A tyrosine on a loop of the target, an odorant binding protein from noctuid moths (Noctuidae), marked a site built from loops and neighboring helices. The starting design was a 64-residue minibinder with three helices.

Target sequence: MFKVELALVILFLGLVHCHNKTHVKTEAIQMKKRYQMECIEETRVDADAISEVRKGHWSVSKEQLQLVKDWALCAMIKSGLMTKQGVYKIDVALQKVPRTERYNAEKLIDKCLSTKAIPAPDIAFEFVKCYQKTNANYTVSIF

Starting binder sequence: MEFSEEEKQQLVVLIQKARLARRRRRRKGEKEDPGEEAAAAFVLYLYYYNFGEDLEEILALLFN

Structure prediction before any mutation:
Amino acid sequence: MFKVELALVILFLGLVHCHNKTHVKTEAIQMKKRYQMECIEETRVDADAISEVRKGHWSVSKEQLQLVKDWALCAMIKSGLMTKQGVYKIDVALQKVPRTERYNAEKLIDKCLSTKAIPAPDIAFEFVKCYQKTNANYTVSIF
Amino acid sequence: MEFSEEEKQQLVVLIQKARLARRRRRRKGEKEDPGEEAAAAFVLYLYYYNFGEDLEEILALLFN
């Protein structure tokens, strides 16, 4: 009679756990990329301009600047983080953040939200640009 | 009565400022200020009147 090898069961459970973490991360990355791609199509912004913005290069040509702003608002809306009027959904964002990090995340959000009366696309653009520079570990923006 | 686009942008800023101020007071354990709550309610009314349609979303934005 054979005994079931407990070590094989433990290794199998470990592999399943590792695979599940990789799968969840891949789905989150694909969702962000999907919103970015859909918003490129909707706003007609140049995909190369978005590729540069993703790398942290915010020196956008004069011809593309408004389209990048429109794209940022589109992506923020699709992510559920902002209304079409440019009001940031603070509670939605903070629920994505571990409780121990919420105070710091809220301070960064507060720092990056415009205090000027500007159009909604400009609010989204300034927020995304500002928040990317913080290098925060938790996404409460589109990157 | 319709607000200009600039006035609508002002409403968005006032809503966001009021919400951030309320959250800061809650973090510090401070009591609610009736004058600030009345002003926030008025700004919310103007926002609802001008943008309109999703009262539940607007209320959630105010209280969060």

The tyrosine was the target's Y88. The binder's first helix ran past it, from the target's A117–P119 loop segment to the acidic E106 and D110. Below, residues numbered up to 64 belong to the binder, and those from 83 upward to the target. Each variant carried one swap and was compared with the parent, the best design at that point. All structures and outcomes were computed, so a prediction rather than an experiment decided each comparison.

## Variant 1: E53D

The binder's E53, in a loop, had no stable contact with the target. With aspartate there, the design ranked about level with the parent, which was retained. D53 found no steady partner either, so shortening the acid probably mattered little.

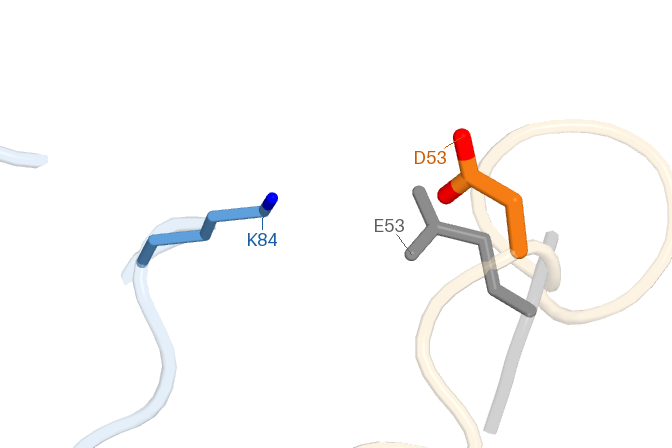
E53D near the target's K84, with the old side chain in gray, the new one in orange and target residues in blue. These views use one predicted model apiece and draw its polar contacts as dashes; the text counts only contacts that most of the models share.

## Variant 2: R23F

In the first helix, R23 lay against the target's I90 and formed a salt bridge with E106. The swap to phenylalanine was favored by the calculation and carried forward. F23 touched I90 and E106 and also reached L94, while the binder's Q16 gained a hydrogen bond to the Y88 backbone. Although a few contacts elsewhere lapsed, covering two aliphatic side chains with a ring apparently outweighed the lost ion pair.

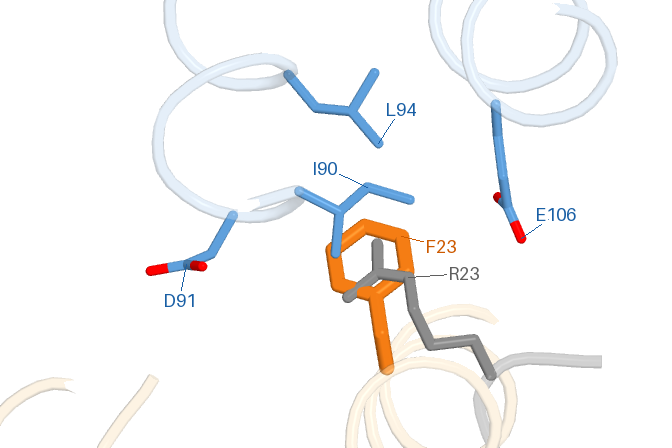
R23F with the target's I90, D91, L94 and E106.

## Variant 3: R24L

The neighboring R24 paired with both E106 and D110 on the target. Leucine in its place ranked far lower and was discarded. The model could no longer place the binder with confidence, plausibly because two carboxylates had lost their positive partner.

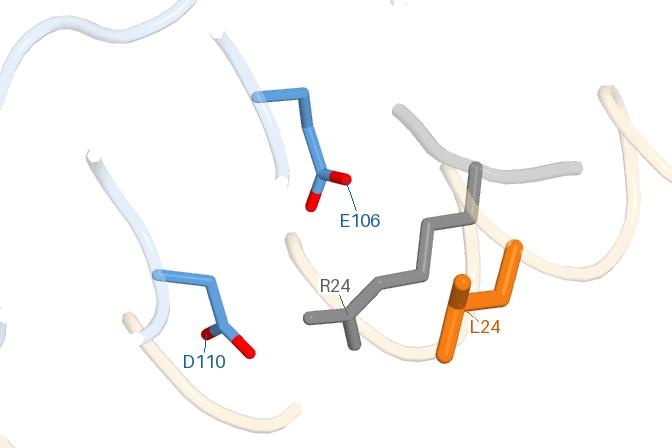
R24L beside the target's E106 and D110.

## Variant 4: N64K

The binder's last residue, N64, rested against the target's D91. The lysine variant was inferior by the score. K64 did form a salt bridge with D91, but the binder's L20 lost contact with I90. An ion pair at a chain end may be too exposed to water to repay lost packing.

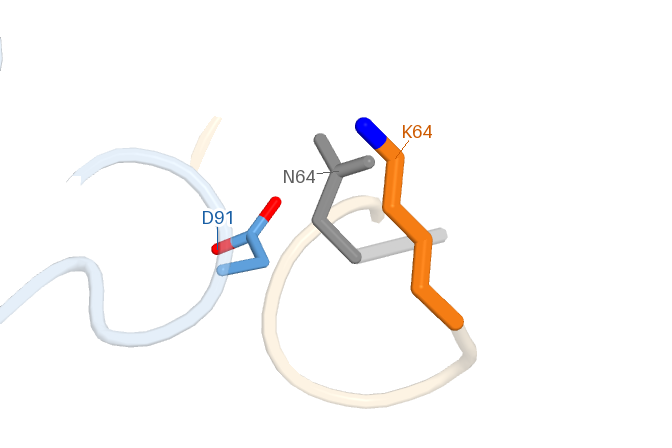
N64K next to the target's D91.

## Variant 5: V12T

V12, in the first helix, sat against the target's Q85. Predicted affinity was lower with threonine, and valine stayed. T12 only grazed Q85, G86, V87 and I123. The two side chains are similar in shape, so exchanging a methyl for a hydroxyl probably weakened a small nonpolar contact.

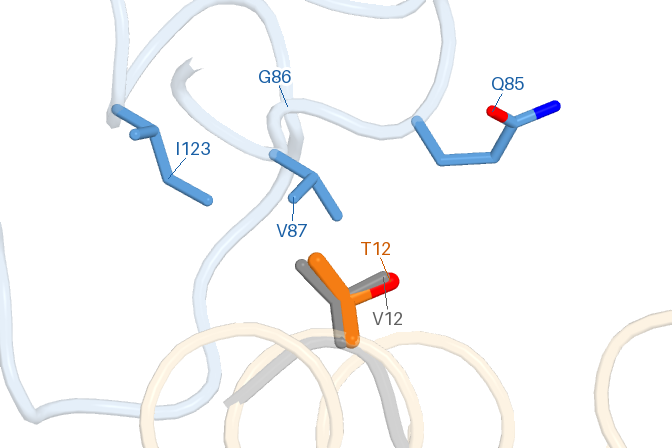
V12T among the target's Q85, G86, V87 and I123.

## Variant 6: Q9R

Near the start of the first helix, Q9 lay across the target's A117, I118 and P119. Arginine was disfavored by the calculation. R9 met the same three residues, and the binder's E57 even gained a salt bridge with K89. The contacts did not explain the decline, though a charge may sit poorly on this nonpolar stretch.

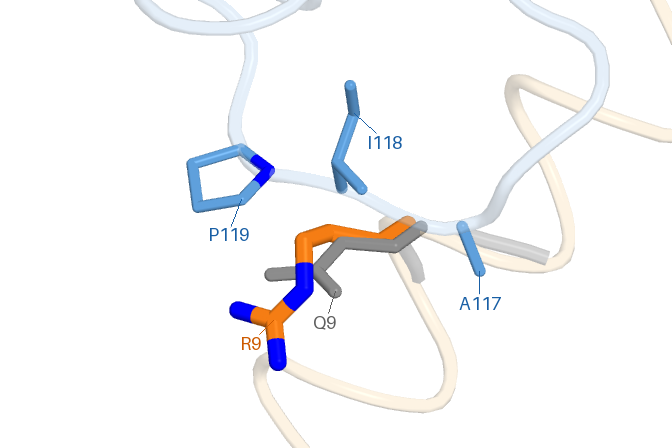
Q9R against the target's A117, I118 and P119.

## Variant 7: R24E

This swap reversed the charge of R24, the partner of the target's E106 and D110. By the model, the variant was less likely to bind. E24 held no steady contact and the binder shifted: Q16 lost its hydrogen bond to Y88, and R19 left D91 for D110. Repulsion between acids was the likely cause, although it did not explain why leucine had fared worse still.

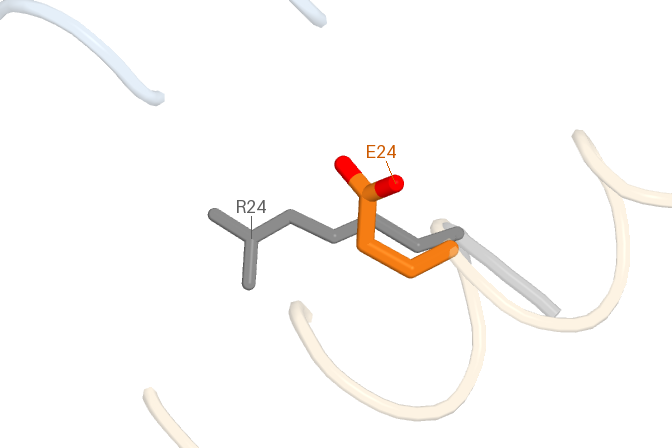
R24E with the old binder laid onto the new pose, and no target residue near enough to draw.

## Variant 8: Q16L

Q16, midway along the first helix, hydrogen-bonded to the target's Y88 backbone and touched Y88 and L113. Leucine was strongly disfavored by the calculation, leaving the parent unchanged. No reliable binding arrangement emerged. Leucine's side chain cannot form hydrogen bonds, which suggested that the link to the loop backbone helped to locate the helix.

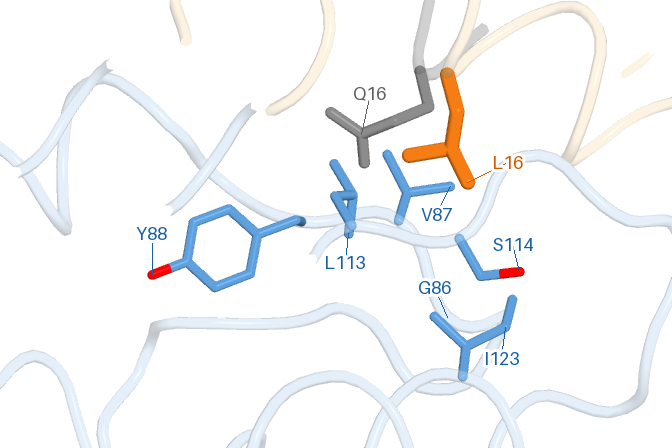
Q16L with the target's G86, V87, Y88, L113, S114 and I123.

## Variant 9: Q16N

The same Q16, with its bond to the Y88 backbone, was shortened by one methylene to asparagine. Predicted affinity was higher, and this variant became the parent. N16 hydrogen-bonded to the backbone of both G86 and Y88 and still touched L113, while the binder's L20 moved from I90 and L113 to D110. The shorter amide seemed to match the loop's backbone groups better.

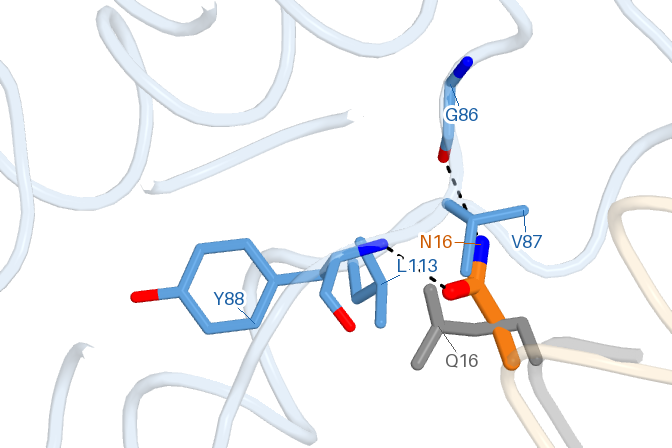
Q16N with the target's G86, V87, Y88 and L113.

## Variant 10: R24K

Lysine replaced R24, which still bridged the target's E106 and D110. The calculation barely distinguished the two designs, so arginine remained. K24 paired with D110 alone. Taken with the leucine and glutamate variants, this implied that positive charge mattered more than the second salt bridge.

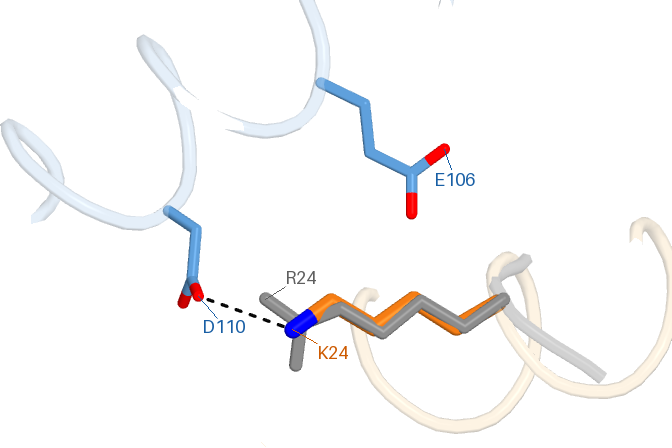
R24K facing the target's E106 and D110.

## Variant 11: L55P

L55, in the third helix, had no lasting contact with the target. The proline variant was superior by the score and was adopted as the parent. P55 also stayed clear of the target, and the binder's Y47 lost a hydrogen bond to T83, so the contacts offered no explanation. Proline can suit the start of a helix and may have steadied the binder's own fold.

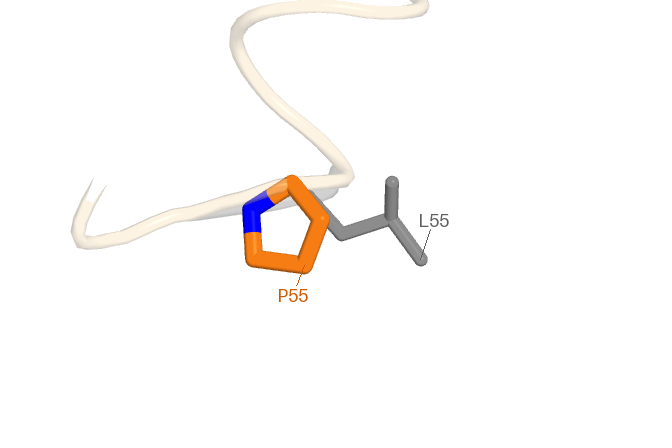
L55P, with no target residue close enough to be shown.

## Variant 12: R19L

From the first helix, R19 hydrogen-bonded to the target's Y88 backbone and formed a salt bridge with D91. The design ranked lower with leucine, which was not kept. L19 merely brushed V87, Y88 and I90, and the binder's L61 and N64 left V87 and D91, respectively. A shorter, nonpolar side chain presumably could not make up for two polar links.

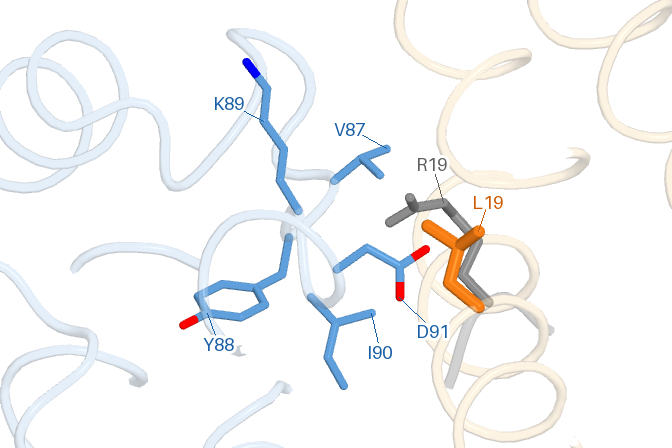
R19L beside the target's V87, Y88, K89, I90 and D91.

## Variant 13: F23R

F23, which covered the target's I90, L94 and E106, was returned to arginine. The reversion was less likely to bind, by the model. R23 formed salt bridges with D91 and E106 but missed L94, and the binder's R24 lost its pairing with E106. As in variant 2, ring packing appeared to be worth more here than added ion pairs.

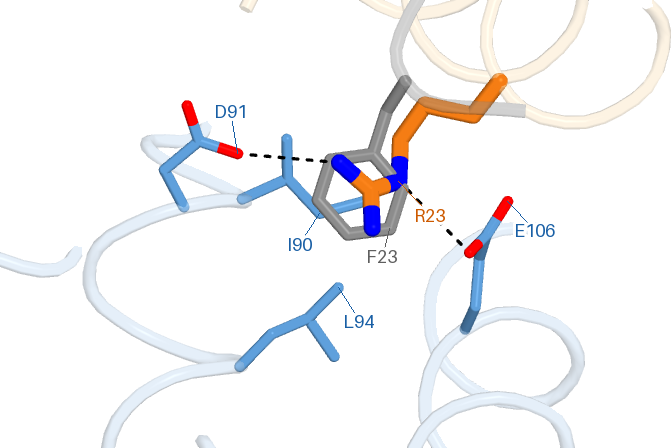
F23R among the target's I90, D91, L94 and E106.

## Variant 14: Q9E

Q9, resting on the target's A117, I118 and P119, was exchanged for its acidic counterpart. Predicted affinity was lower, so glutamine stayed. E9 kept all three contacts. Since charges of both signs had now lost ground, the cost may have come from drawing a charged group out of water without a partner.

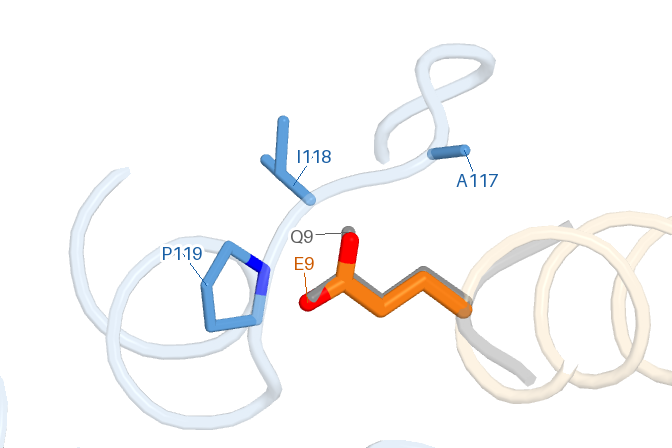
Q9E over the target's A117, I118 and P119.

## Variant 15: N16L

Leucine replaced N16, which bonded to the backbone of the target's G86 and Y88 and touched L113. This variant ranked far below the parent. Once again the complex could not be modelled with confidence, reinforcing the inference that position 16 needed a hydrogen-bonding side chain.

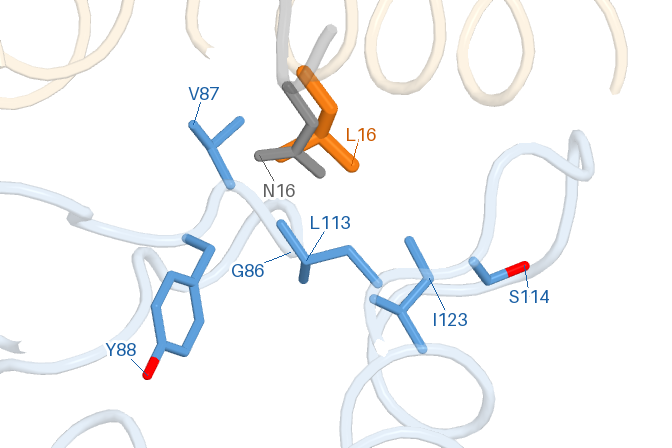
N16L with the target's G86, V87, Y88, L113, S114 and I123.

## Variant 16: F23K

The ring of F23, seated on the target's I90, L94 and E106, gave way to lysine. The result was markedly inferior by the score. K23 reached I90 and L94 and paired with D91, but it left E106, as did the salt bridge from the binder's R24. A slender, charged chain probably covered the patch less well than a ring, even when it touched both nonpolar residues.

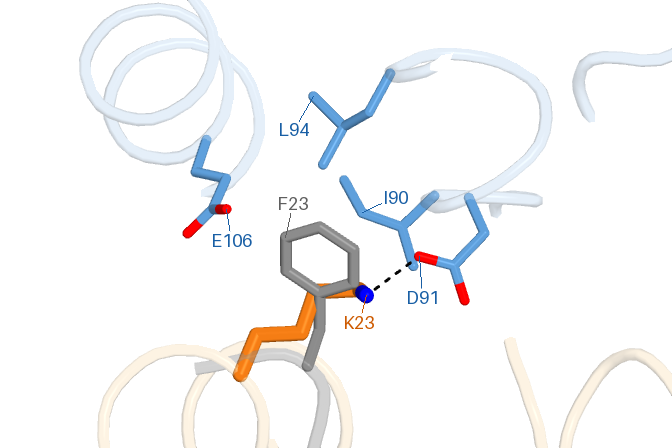
F23K near the target's I90, D91, L94 and E106.

## Variant 17: E6D

E6, early in the first helix, only skimmed the target's A117. The calculation disfavored aspartate, and the parent stood. D6 was equally peripheral, and the binder's Y47 regained its hydrogen bond to T83. These contacts did not account for the outcome, but aspartate's weaker helix propensity might have contributed.

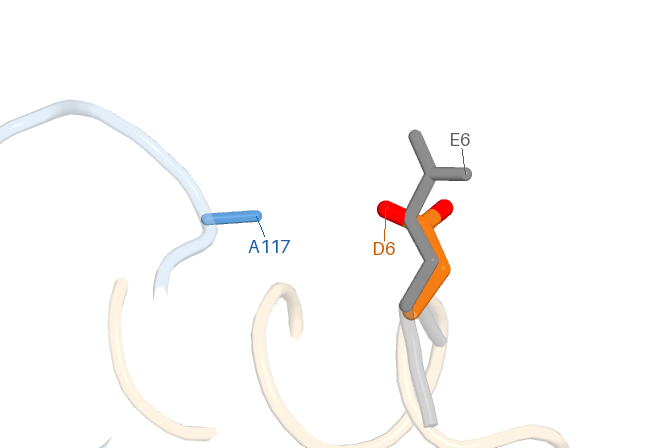
E6D close to the target's A117.

## Variant 18: V13R

In the first helix, V13 fitted against the target's T115 and K116. With arginine, predicted affinity was much lower. R13 kept both contacts and added A117, while the binder's R24 lost its salt bridge with E106. A bulky cation may have crowded the loop and been repelled by K116.

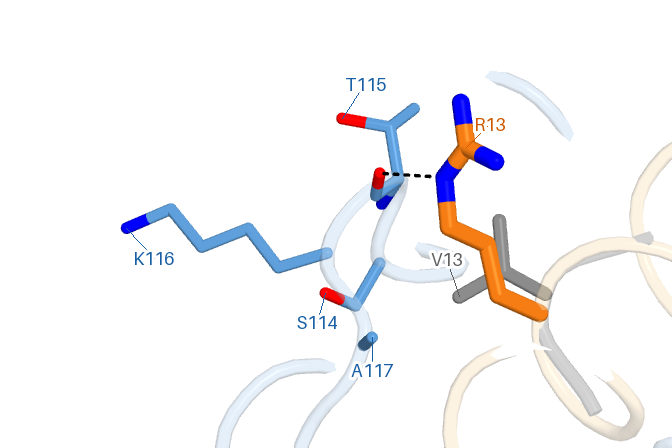
V13R against the target's S114, T115, K116 and A117.

## Variant 19: Q10L

Q10, also in the first helix, made only glancing contact with the target's A117. The leucine variant ranked lower and was set aside. L10 came no more firmly against A117, so the contacts gave no clear reason; the swap may simply have left a nonpolar side chain exposed.

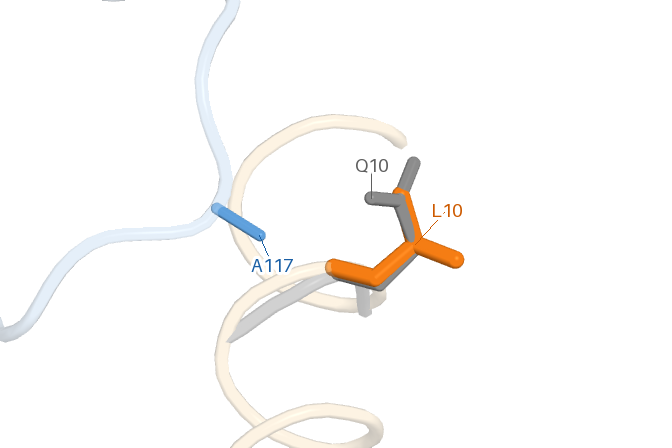
Q10L alongside the target's A117.

## The final design

The best design was variant 11, combining R23F, Q16N and L55P. It ranked far higher than the starting design, and its interface was predicted with confidence.

Final binder sequence: MEFSEEEKQQLVVLINKARLARFRRRRKGEKEDPGEEAAAAFVLYLYYYNFGEDPEEILALLFN

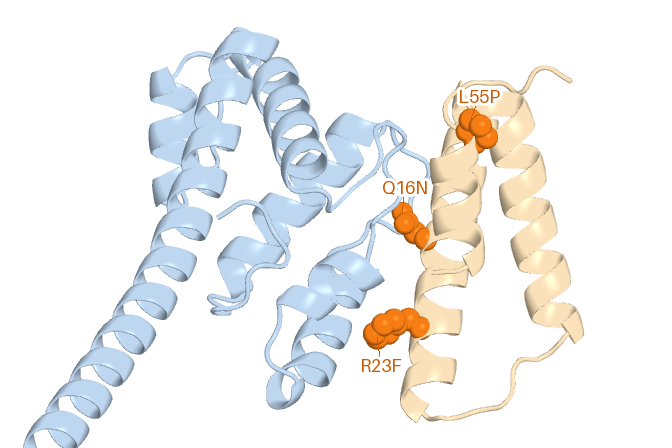
The whole final complex, with the target in pale blue, the binder in pale orange and the side chains changed from the start as orange spheres.

The predictions favored an interface carried mainly by the binder's first helix. Position 16 called for an amide, preferably asparagine, to bond with the backbone of the target's G86 and Y88, and arginine at 19 linked the Y88 backbone to D91. Position 23 did best with phenylalanine over I90 and L94, whereas position 24 needed arginine or lysine facing the acidic E106 and D110. Toward the helix's start, neutral glutamine at 9 and compact valines at 12 and 13 suited the target's loops. Away from the interface, proline at 55 was preferred for reasons that remained uncertain.

The calculation disfavored leucine in place of the polar anchors at 16, 19 and 24, an acid at 24, a hydroxyl at 12, and charged side chains at 9, 13 and 23. It also preferred the original residues at peripheral positions 6, 10 and 64. Extra salt bridges were no guarantee of higher predicted affinity, particularly when an established contact was lost along the way.